# Designing a minibinder for a phage head-tail adaptor

The target is an SPP1 family predicted phage head-tail adaptor from Bacillaceae.

Target sequence: MRYNDVIYLMSQSVTYDEYKNPITTTEERKVYANQMRVTTSERYEAANHGLKPSKRFEIYTFEYNGQSKLKHETVVYNITDVDERGEKIQLTCEKDVGS

Starting binder: SHNLEEIRELTIEVLALLAASPSLAPVRRRLIRYIRMIIDTIGQIIEIISEGGDSPADKEHIDYWFEAIKRALRAIIRIIRRNNQ

Backbone model:
């Protein structure tokens, strides 16, 4: 079955209260995704060179609004590449060491 | 699922009509992308139902796809209305 993986696209917005104080809201939106295969070559290169773990997800293009981070299985990743392929988009991401 | 298969087939027919319409040429590529998404998501719903579809997680997954279809339909209507102006 495709699109069984769950990710949360993370975005941040700022609003102001009646006293003009900034209110920062971090929004997470649940998106069903298809986790793409990372090639055996890519896995060996990452492991042998100590590179950060990467994952690749396919979602519908309609779901993506330019977010820079996503969460998968409680781990936060930085989105490093966005490859739009018509009605579907592939997100490549790396574990966010700062979270 | 017989009703969803019929809706899927009707949506495929709509895709063919949109592809052939000269008046929609300026927006055709965008419309086709939304229509293909709808066809695919109906297929996802059919697959979940064919495997039981009874758990709370399955129902949430189905609801997600129905919401996605509604968003796509609203986008299609907006695009067509603007093209007709």
């Amino acid at each position: 079955m495709r699109y069984n993986d769950v990710i949360y696209l993370m975005s941040q917005s700022v609003t102001y209260d009646e006293y003009k104080n900034p209110i920062t809201t971090t929004e997470e939106r649940k998106v069903y995704a298809n986790q793409m295969r990372v090639t055996t070559s890519e896995r060996y290169e990452a492991a042998n060179h100590g590179l950060k773990p990467s994952k690749r997800f396919e979602i519908y293009t309609f779901e993506y609004n330019g977010q820079s981070k996503l969460k998968h299985e409680t781990v936060v990743y930085n989105i490093t590449d966005v490859d739009e392929r018509g009605e579907k988009i592939q997100l490549t991401c790396e574990k966010d060491v700062g979270s | 699922s017989h009703n969803l298969e019929e809706i899927r087939e009707l949506t495929i027919e709509v895709l063919a009509l949109l592809a052939a319409s000269p008046s929609l040429a300026p927006v055709r590529r965008r419309l086709i992308r939304y229509i293909r998404m709808i066809i695919d998501t109906i297929g996802q719903i059919i697959e979940i139902i064919s495997e039981g579809g009874d758990s709370p997680a399955d129902k949430e997954h189905i609801d997600y796809w129905f919401e996605a279809i509604k968003r796509a339909l609203r986008a299609i209507i907006r695009i067509i209305r603007r093209n007709n102006q």

All structures and binding outcomes here are computed predictions, not measurements.

## Trial 1

Q: Where does the binder's Ala25Pro variant stand against the reference, the best design so far?

A: About level in predicted binding, so the starting design remains the reference. Neither side chain makes lasting contact with the target from this loop position.

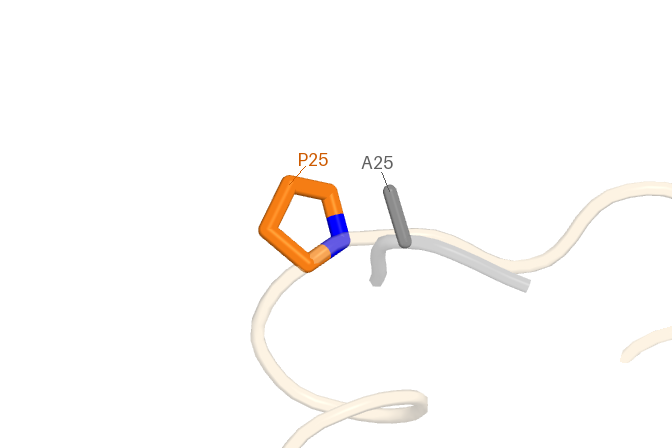
Ala25Pro, with the old side chain gray and the new orange; target residues, otherwise blue, are too distant to appear. The close-ups each come from a single predicted structure, whose polar contacts are dashed; the text goes by what most predictions agree on, which may be fewer bonds.

## Trial 2

Q: Does Arg33Trp/Glu47Gln outperform the reference?

A: No, they are predicted to perform alike, and the pair is dropped. On binder helix 2, Trp33 still lies against target Gly86 and Glu87 but gives up the salt bridge to Glu84. Binder Gln47 settles against target Arg2, which glutamate only grazes. The bridge may be dispensable, or its loss offset.

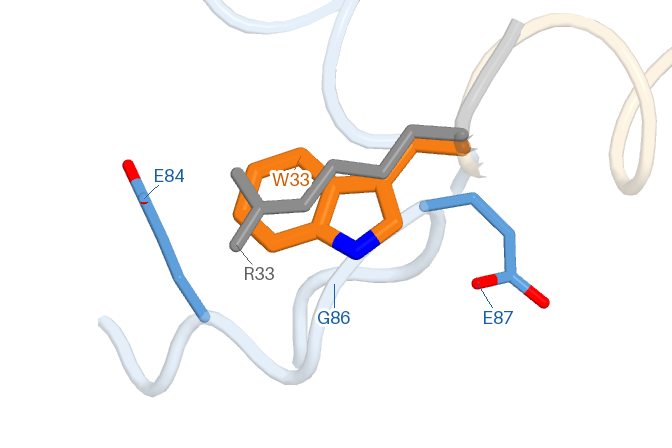
Arg33Trp with target Glu84, Gly86 and Glu87.

## Trial 3

Q: Does His61Ile/Tyr64Met bring a gain in affinity?

A: No, predicted affinity falls sharply, and the reference stands. On binder helix 3, His61 and Tyr64 both rest against target Tyr32, and between them they hydrogen-bond to target Glu63 and the Tyr3 and Tyr32 backbones. The variant cannot be placed reliably, and neither substitution can be blamed alone.

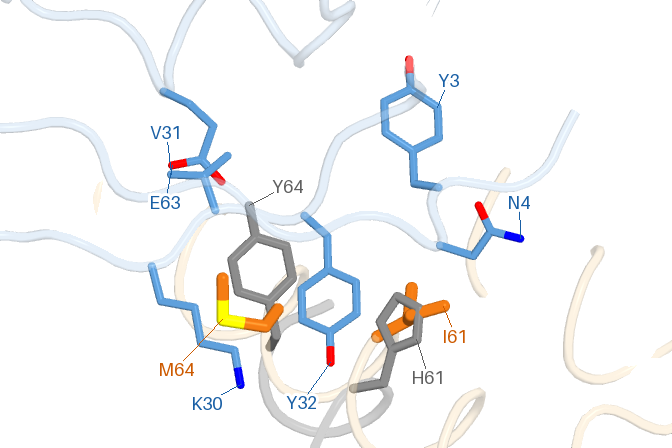
His61Ile/Tyr64Met with target Tyr3, Val31, Tyr32 and Glu63.

## Trial 4

Q: What consequence does Arg33Lys/Thr41Ile have for binding?

A: Predicted binding becomes stronger, making this the new reference. Binder Lys33 keeps the salt bridge to target Glu84. Binder Ile41 reaches target Phe62 as well as Tyr60, plausibly suiting these rings better than polar threonine does. Binder Arg36 also gains a salt bridge to target Glu87. This trial does not separate the two substitutions.

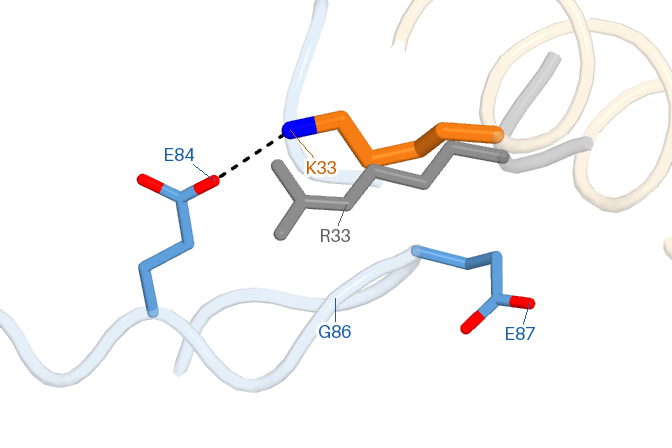
Arg33Lys with target Glu84, Gly86 and Glu87.

## Trial 5

Q: Where does Glu51Ala/His61Gln stand relative to the reference?

A: Ahead in predicted binding, and both substitutions carry forward. Binder position 51 loses its salt bridge to target Arg2, but binder Gln61 hydrogen-bonds to that arginine while preserving histidine's contacts with target Tyr3 and Tyr32. Binder Glu47 gains a bond to the same arginine's backbone. The new hydrogen bonds may outweigh the lost charge pair.

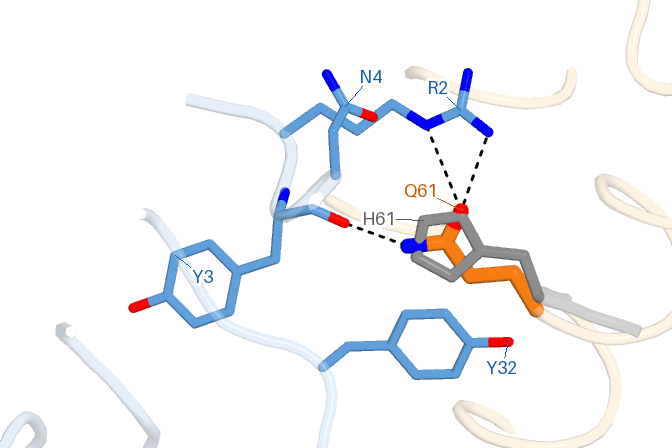
His61Gln with target Arg2, Tyr3 and Tyr32.

## Trial 6

Q: Does Tyr64Lys outperform the reference?

A: No, it is predicted to underperform by a wide margin and is discarded. Binder Tyr64 lies against target Tyr32 and hydrogen-bonds to target Glu63. Lysine could in principle pair with that glutamate, yet no reliable bound arrangement emerges, suggesting that the ring matters.

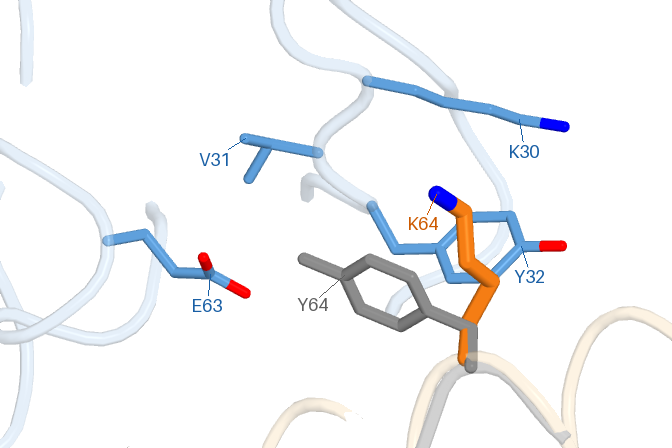
Tyr64Lys with target Lys30, Val31, Tyr32 and Glu63.

## Trial 7

Q: Is Gln44Glu a gain-of-affinity substitution?

A: No, it greatly reduces computed affinity, so glutamine stays. Binder Gln44 hydrogen-bonds to the backbone of target Met1 and Tyr3. Glutamate trades those bonds for a salt bridge to target Arg2, and binder Glu47 loses its hold on that arginine. The site probably needs an amide, which can donate hydrogen bonds as a carboxylate cannot.

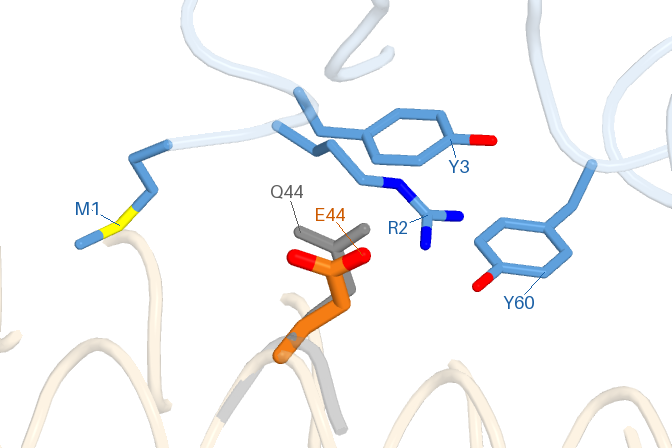
Gln44Glu with target Met1, Arg2, Tyr3 and Tyr60.

## Trial 8

Q: What does Ile48Asp do to binding?

A: Modelled binding becomes much weaker, and the reference holds. Ile48, on binder helix 2, leans on target Arg2, whereas aspartate makes no stable contact despite its complementary charge. Binder Gln44 and Glu47 each lose a bond to the target backbone, so nonpolar bulk here may support its neighbours.

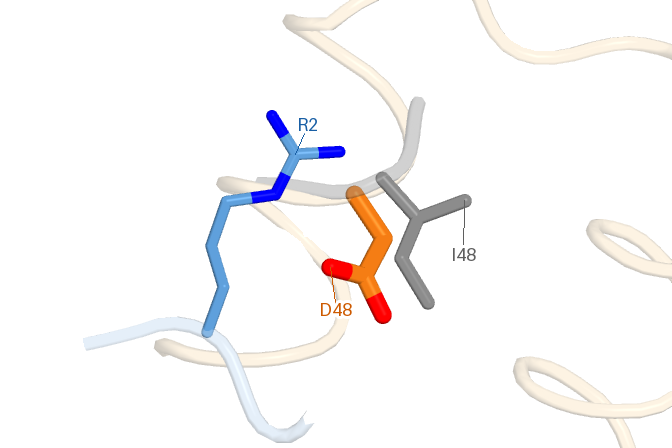
Ile48Asp with target Arg2.

## Trial 9

Q: Where does Ala72Leu stand relative to the reference?

A: Ahead in predicted binding, and it becomes the reference. Alanine already touches target Phe62 from binder helix 3, but the larger leucine probably covers the ring more fully. Binder Ala68 also comes into contact with that ring, while binder Tyr34 leaves it.

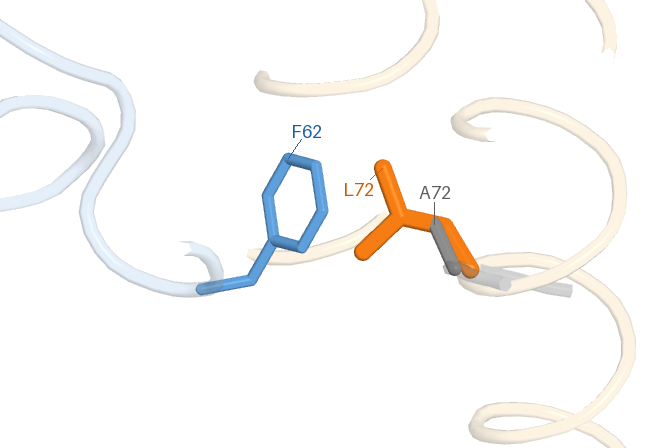
Ala72Leu with target Phe62.

## Trial 10

Q: Does Arg36His/Ala68Val outperform the reference?

A: No, their computed binding is similar, and neither substitution is kept. Binder His36 holds target Glu87 through a hydrogen bond instead of a salt bridge. Binder Val68 only brushes target Phe62, which gains binder Tyr34 and Ala75 as partners but loses Ile41. Packing seems rearranged without net benefit.

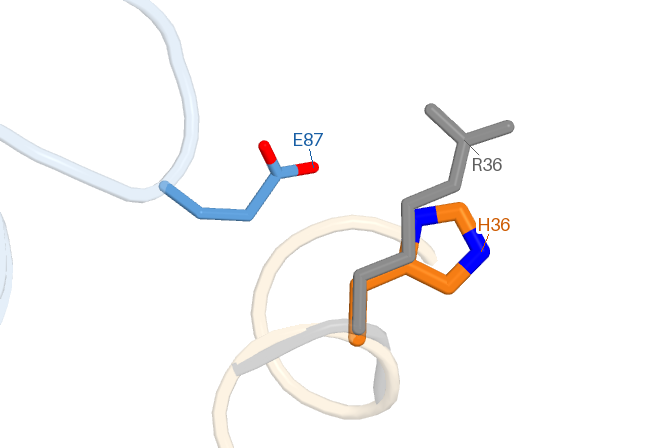
Arg36His with target Glu87.

## Trial 11

Q: Does Asn3His/Lys33Arg raise affinity?

A: No, predicted affinity is essentially unchanged, and the reference stays. Binder position 3, on helix 1, has no lasting target contact either way. Binder Arg33 retains the salt bridge to target Glu84 and adds contact with target Glu87, to no evident advantage.

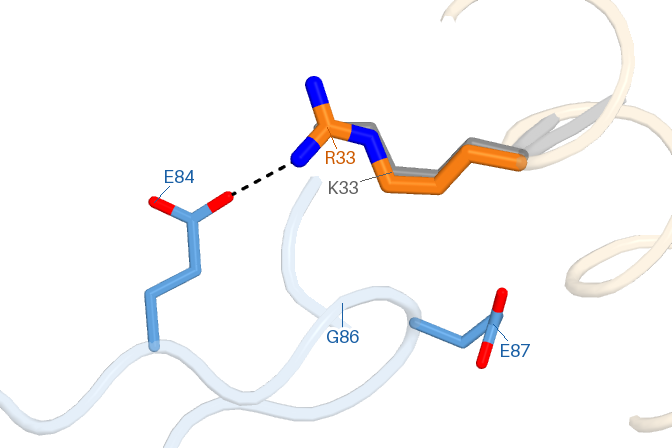
Lys33Arg with target Glu84, Gly86 and Glu87.

## Trial 12

Q: What consequence does Gln44Met/Glu47Arg have for binding?

A: Binding is predicted to weaken, so the pair is dropped. Binder Met44 still touches target Tyr3 and Tyr60 but makes none of glutamine's hydrogen bonds. Binder Arg47 loses glutamate's contacts with target Met1 and Arg2, perhaps through charge repulsion. Either change could account for the decline.

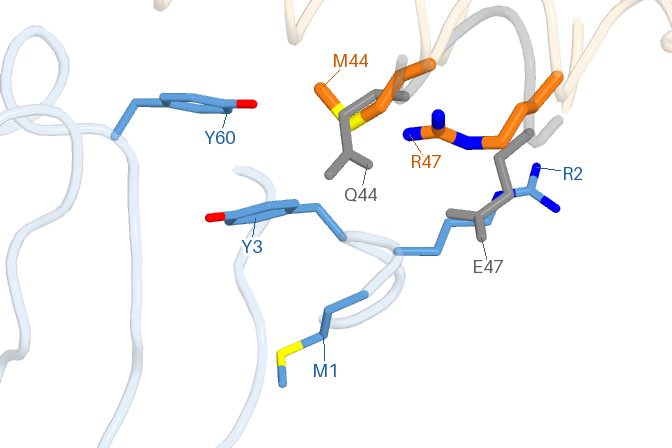
Gln44Met/Glu47Arg with target Met1, Arg2, Tyr3 and Tyr60.

## Trial 13

Q: Where does Arg36Asn/Ile48Leu stand against the reference?

A: Roughly level in predicted binding, and it is not adopted. Binder Asn36 replaces the salt bridge to target Glu87 with a hydrogen bond. Binder Leu48 only skims target Arg2, yet fares far better than aspartate, suggesting that nonpolar character matters more here than exact fit.

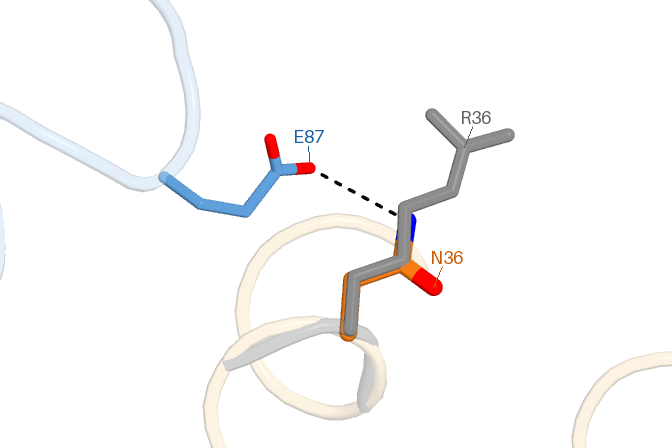
Arg36Asn with target Glu87.

## Trial 14

Q: Does Asp58Tyr/Trp65Val outperform the reference?

A: No, its predicted binding is far poorer, and it is discarded. On binder helix 3, Asp58 forms a salt bridge with target Arg2, and Trp65 spans target Tyr3, Tyr32 and Tyr60. Neither replacement maintains a contact. Valine is presumably too small to reach those rings, though the lost bridge may also contribute.

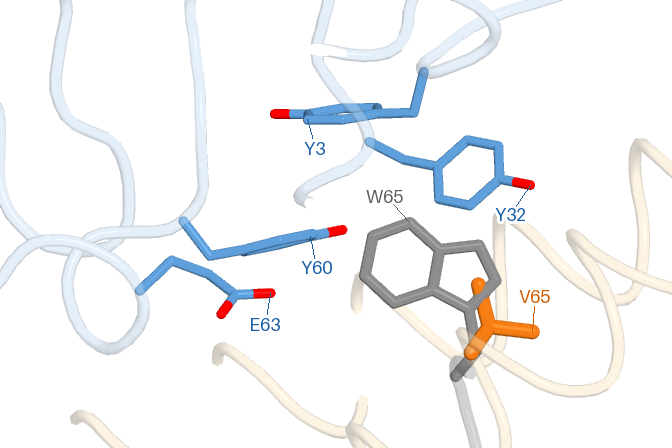
Trp65Val with target Tyr3, Tyr32 and Tyr60.

## Trial 15

Q: Is Lys33Arg alone a gain-of-affinity substitution?

A: No, computed affinity is about the same, and lysine stays. Both side chains pair with target Glu84 and touch target Gly86. Their equivalence points to Thr41Ile as the likelier source of the gain in trial 4.

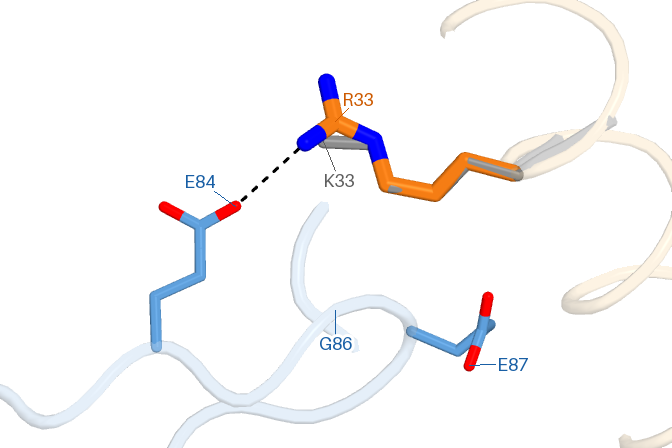
Lys33Arg with target Glu84, Gly86 and Glu87.

## Trial 16

Q: How does Gln61Glu affect binding?

A: Predicted binding becomes weaker, so glutamine is retained. Binder Glu61 forms a salt bridge with target Arg2 and still touches target Tyr32, but loses the hydrogen bond to the target's Tyr3 backbone. Histidine and glutamine both make that bond, so a donor appears more useful here than a negative charge.

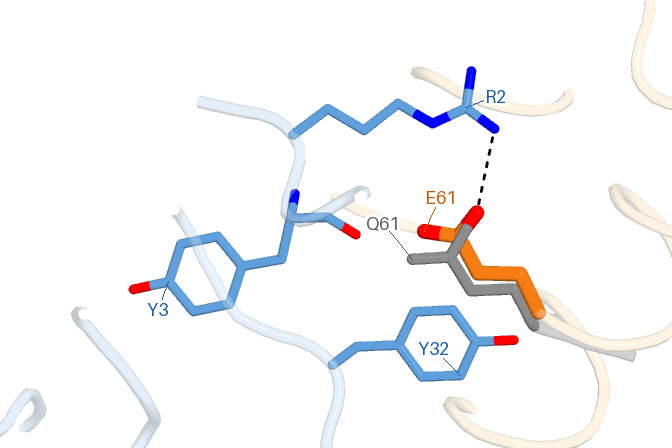
Gln61Glu with target Arg2, Tyr3 and Tyr32.

## Trial 17

Q: Where does Glu47Asp/Tyr64Phe stand relative to the reference?

A: About level in modelled binding, leaving the reference in place. The shorter binder Asp47 scarcely reaches target Arg2. Binder Phe64 loses the hydrogen bond to target Glu63 but lies against target Val31 and Tyr32. Alongside the lysine result, this suggests that the ring counts for more than its hydroxyl.

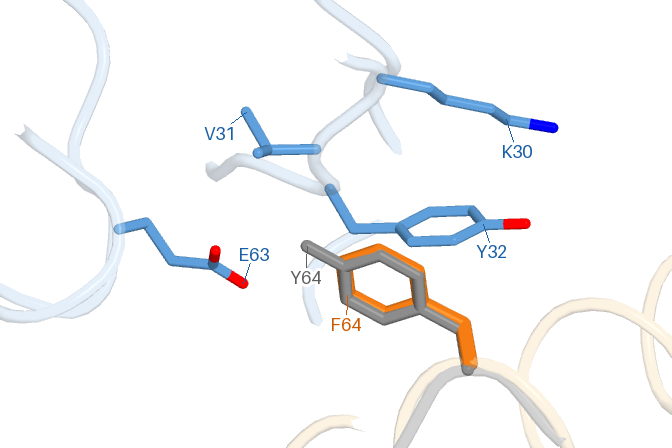
Tyr64Phe with target Val31, Tyr32 and Glu63.

## Trial 18

Q: Does Ala25Pro, made on the current reference, outperform it?

A: No, they are predicted to perform alike, and alanine stays. This binder loop position still has no lasting target contact. Binder Glu47 gains a bond to the target's Met1 backbone without apparent benefit.

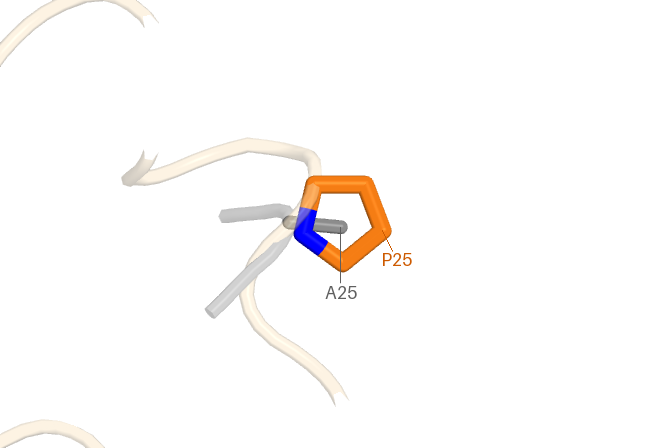
Ala25Pro, with no target residue near enough to draw.

## The best design and what the target wants

The best design comes from trial 9 and carries Arg33Lys/Thr41Ile/Glu51Ala/His61Gln/Ala72Leu. Its interface is confidently modelled, and its predicted binding is far better than the starting design's.

Final binder: SHNLEEIRELTIEVLALLAASPSLAPVRRRLIKYIRMIIDIIGQIIEIISAGGDSPADKEQIDYWFEAIKRLLRAIIRIIRRNNQ

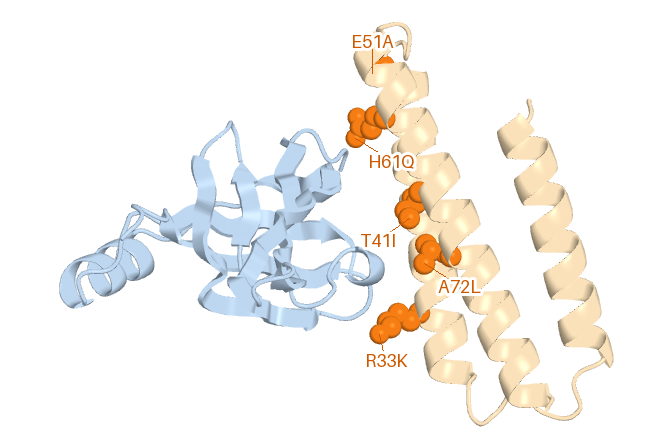
The final complex, with the target pale blue, the binder pale orange and the substituted side chains as orange spheres.

The predictions favor nonpolar contact between binder helices 2 and 3 and the target's aromatic rings. Binder Met37 and Ile41 meet target Tyr60 and Phe62, and binder Leu72 also covers the latter. An aromatic ring at binder position 64 suits target Tyr32, while binder Trp65 spans the target's tyrosines, although it is never tested alone.

At the target's N-terminus, they favor glutamines at binder positions 44 and 61, hydrogen-bonded to the backbone, with a nonpolar side chain at 48. Binder positions 33 and 36, facing target Glu84 and Glu87, are more permissive.

They disfavor removing the rings at binder positions 64 and 65, and placing acids at 44, 48 or 61. Target Arg2 invites a negative partner, but a new salt bridge that displaces backbone hydrogen bonds is predicted to cost affinity.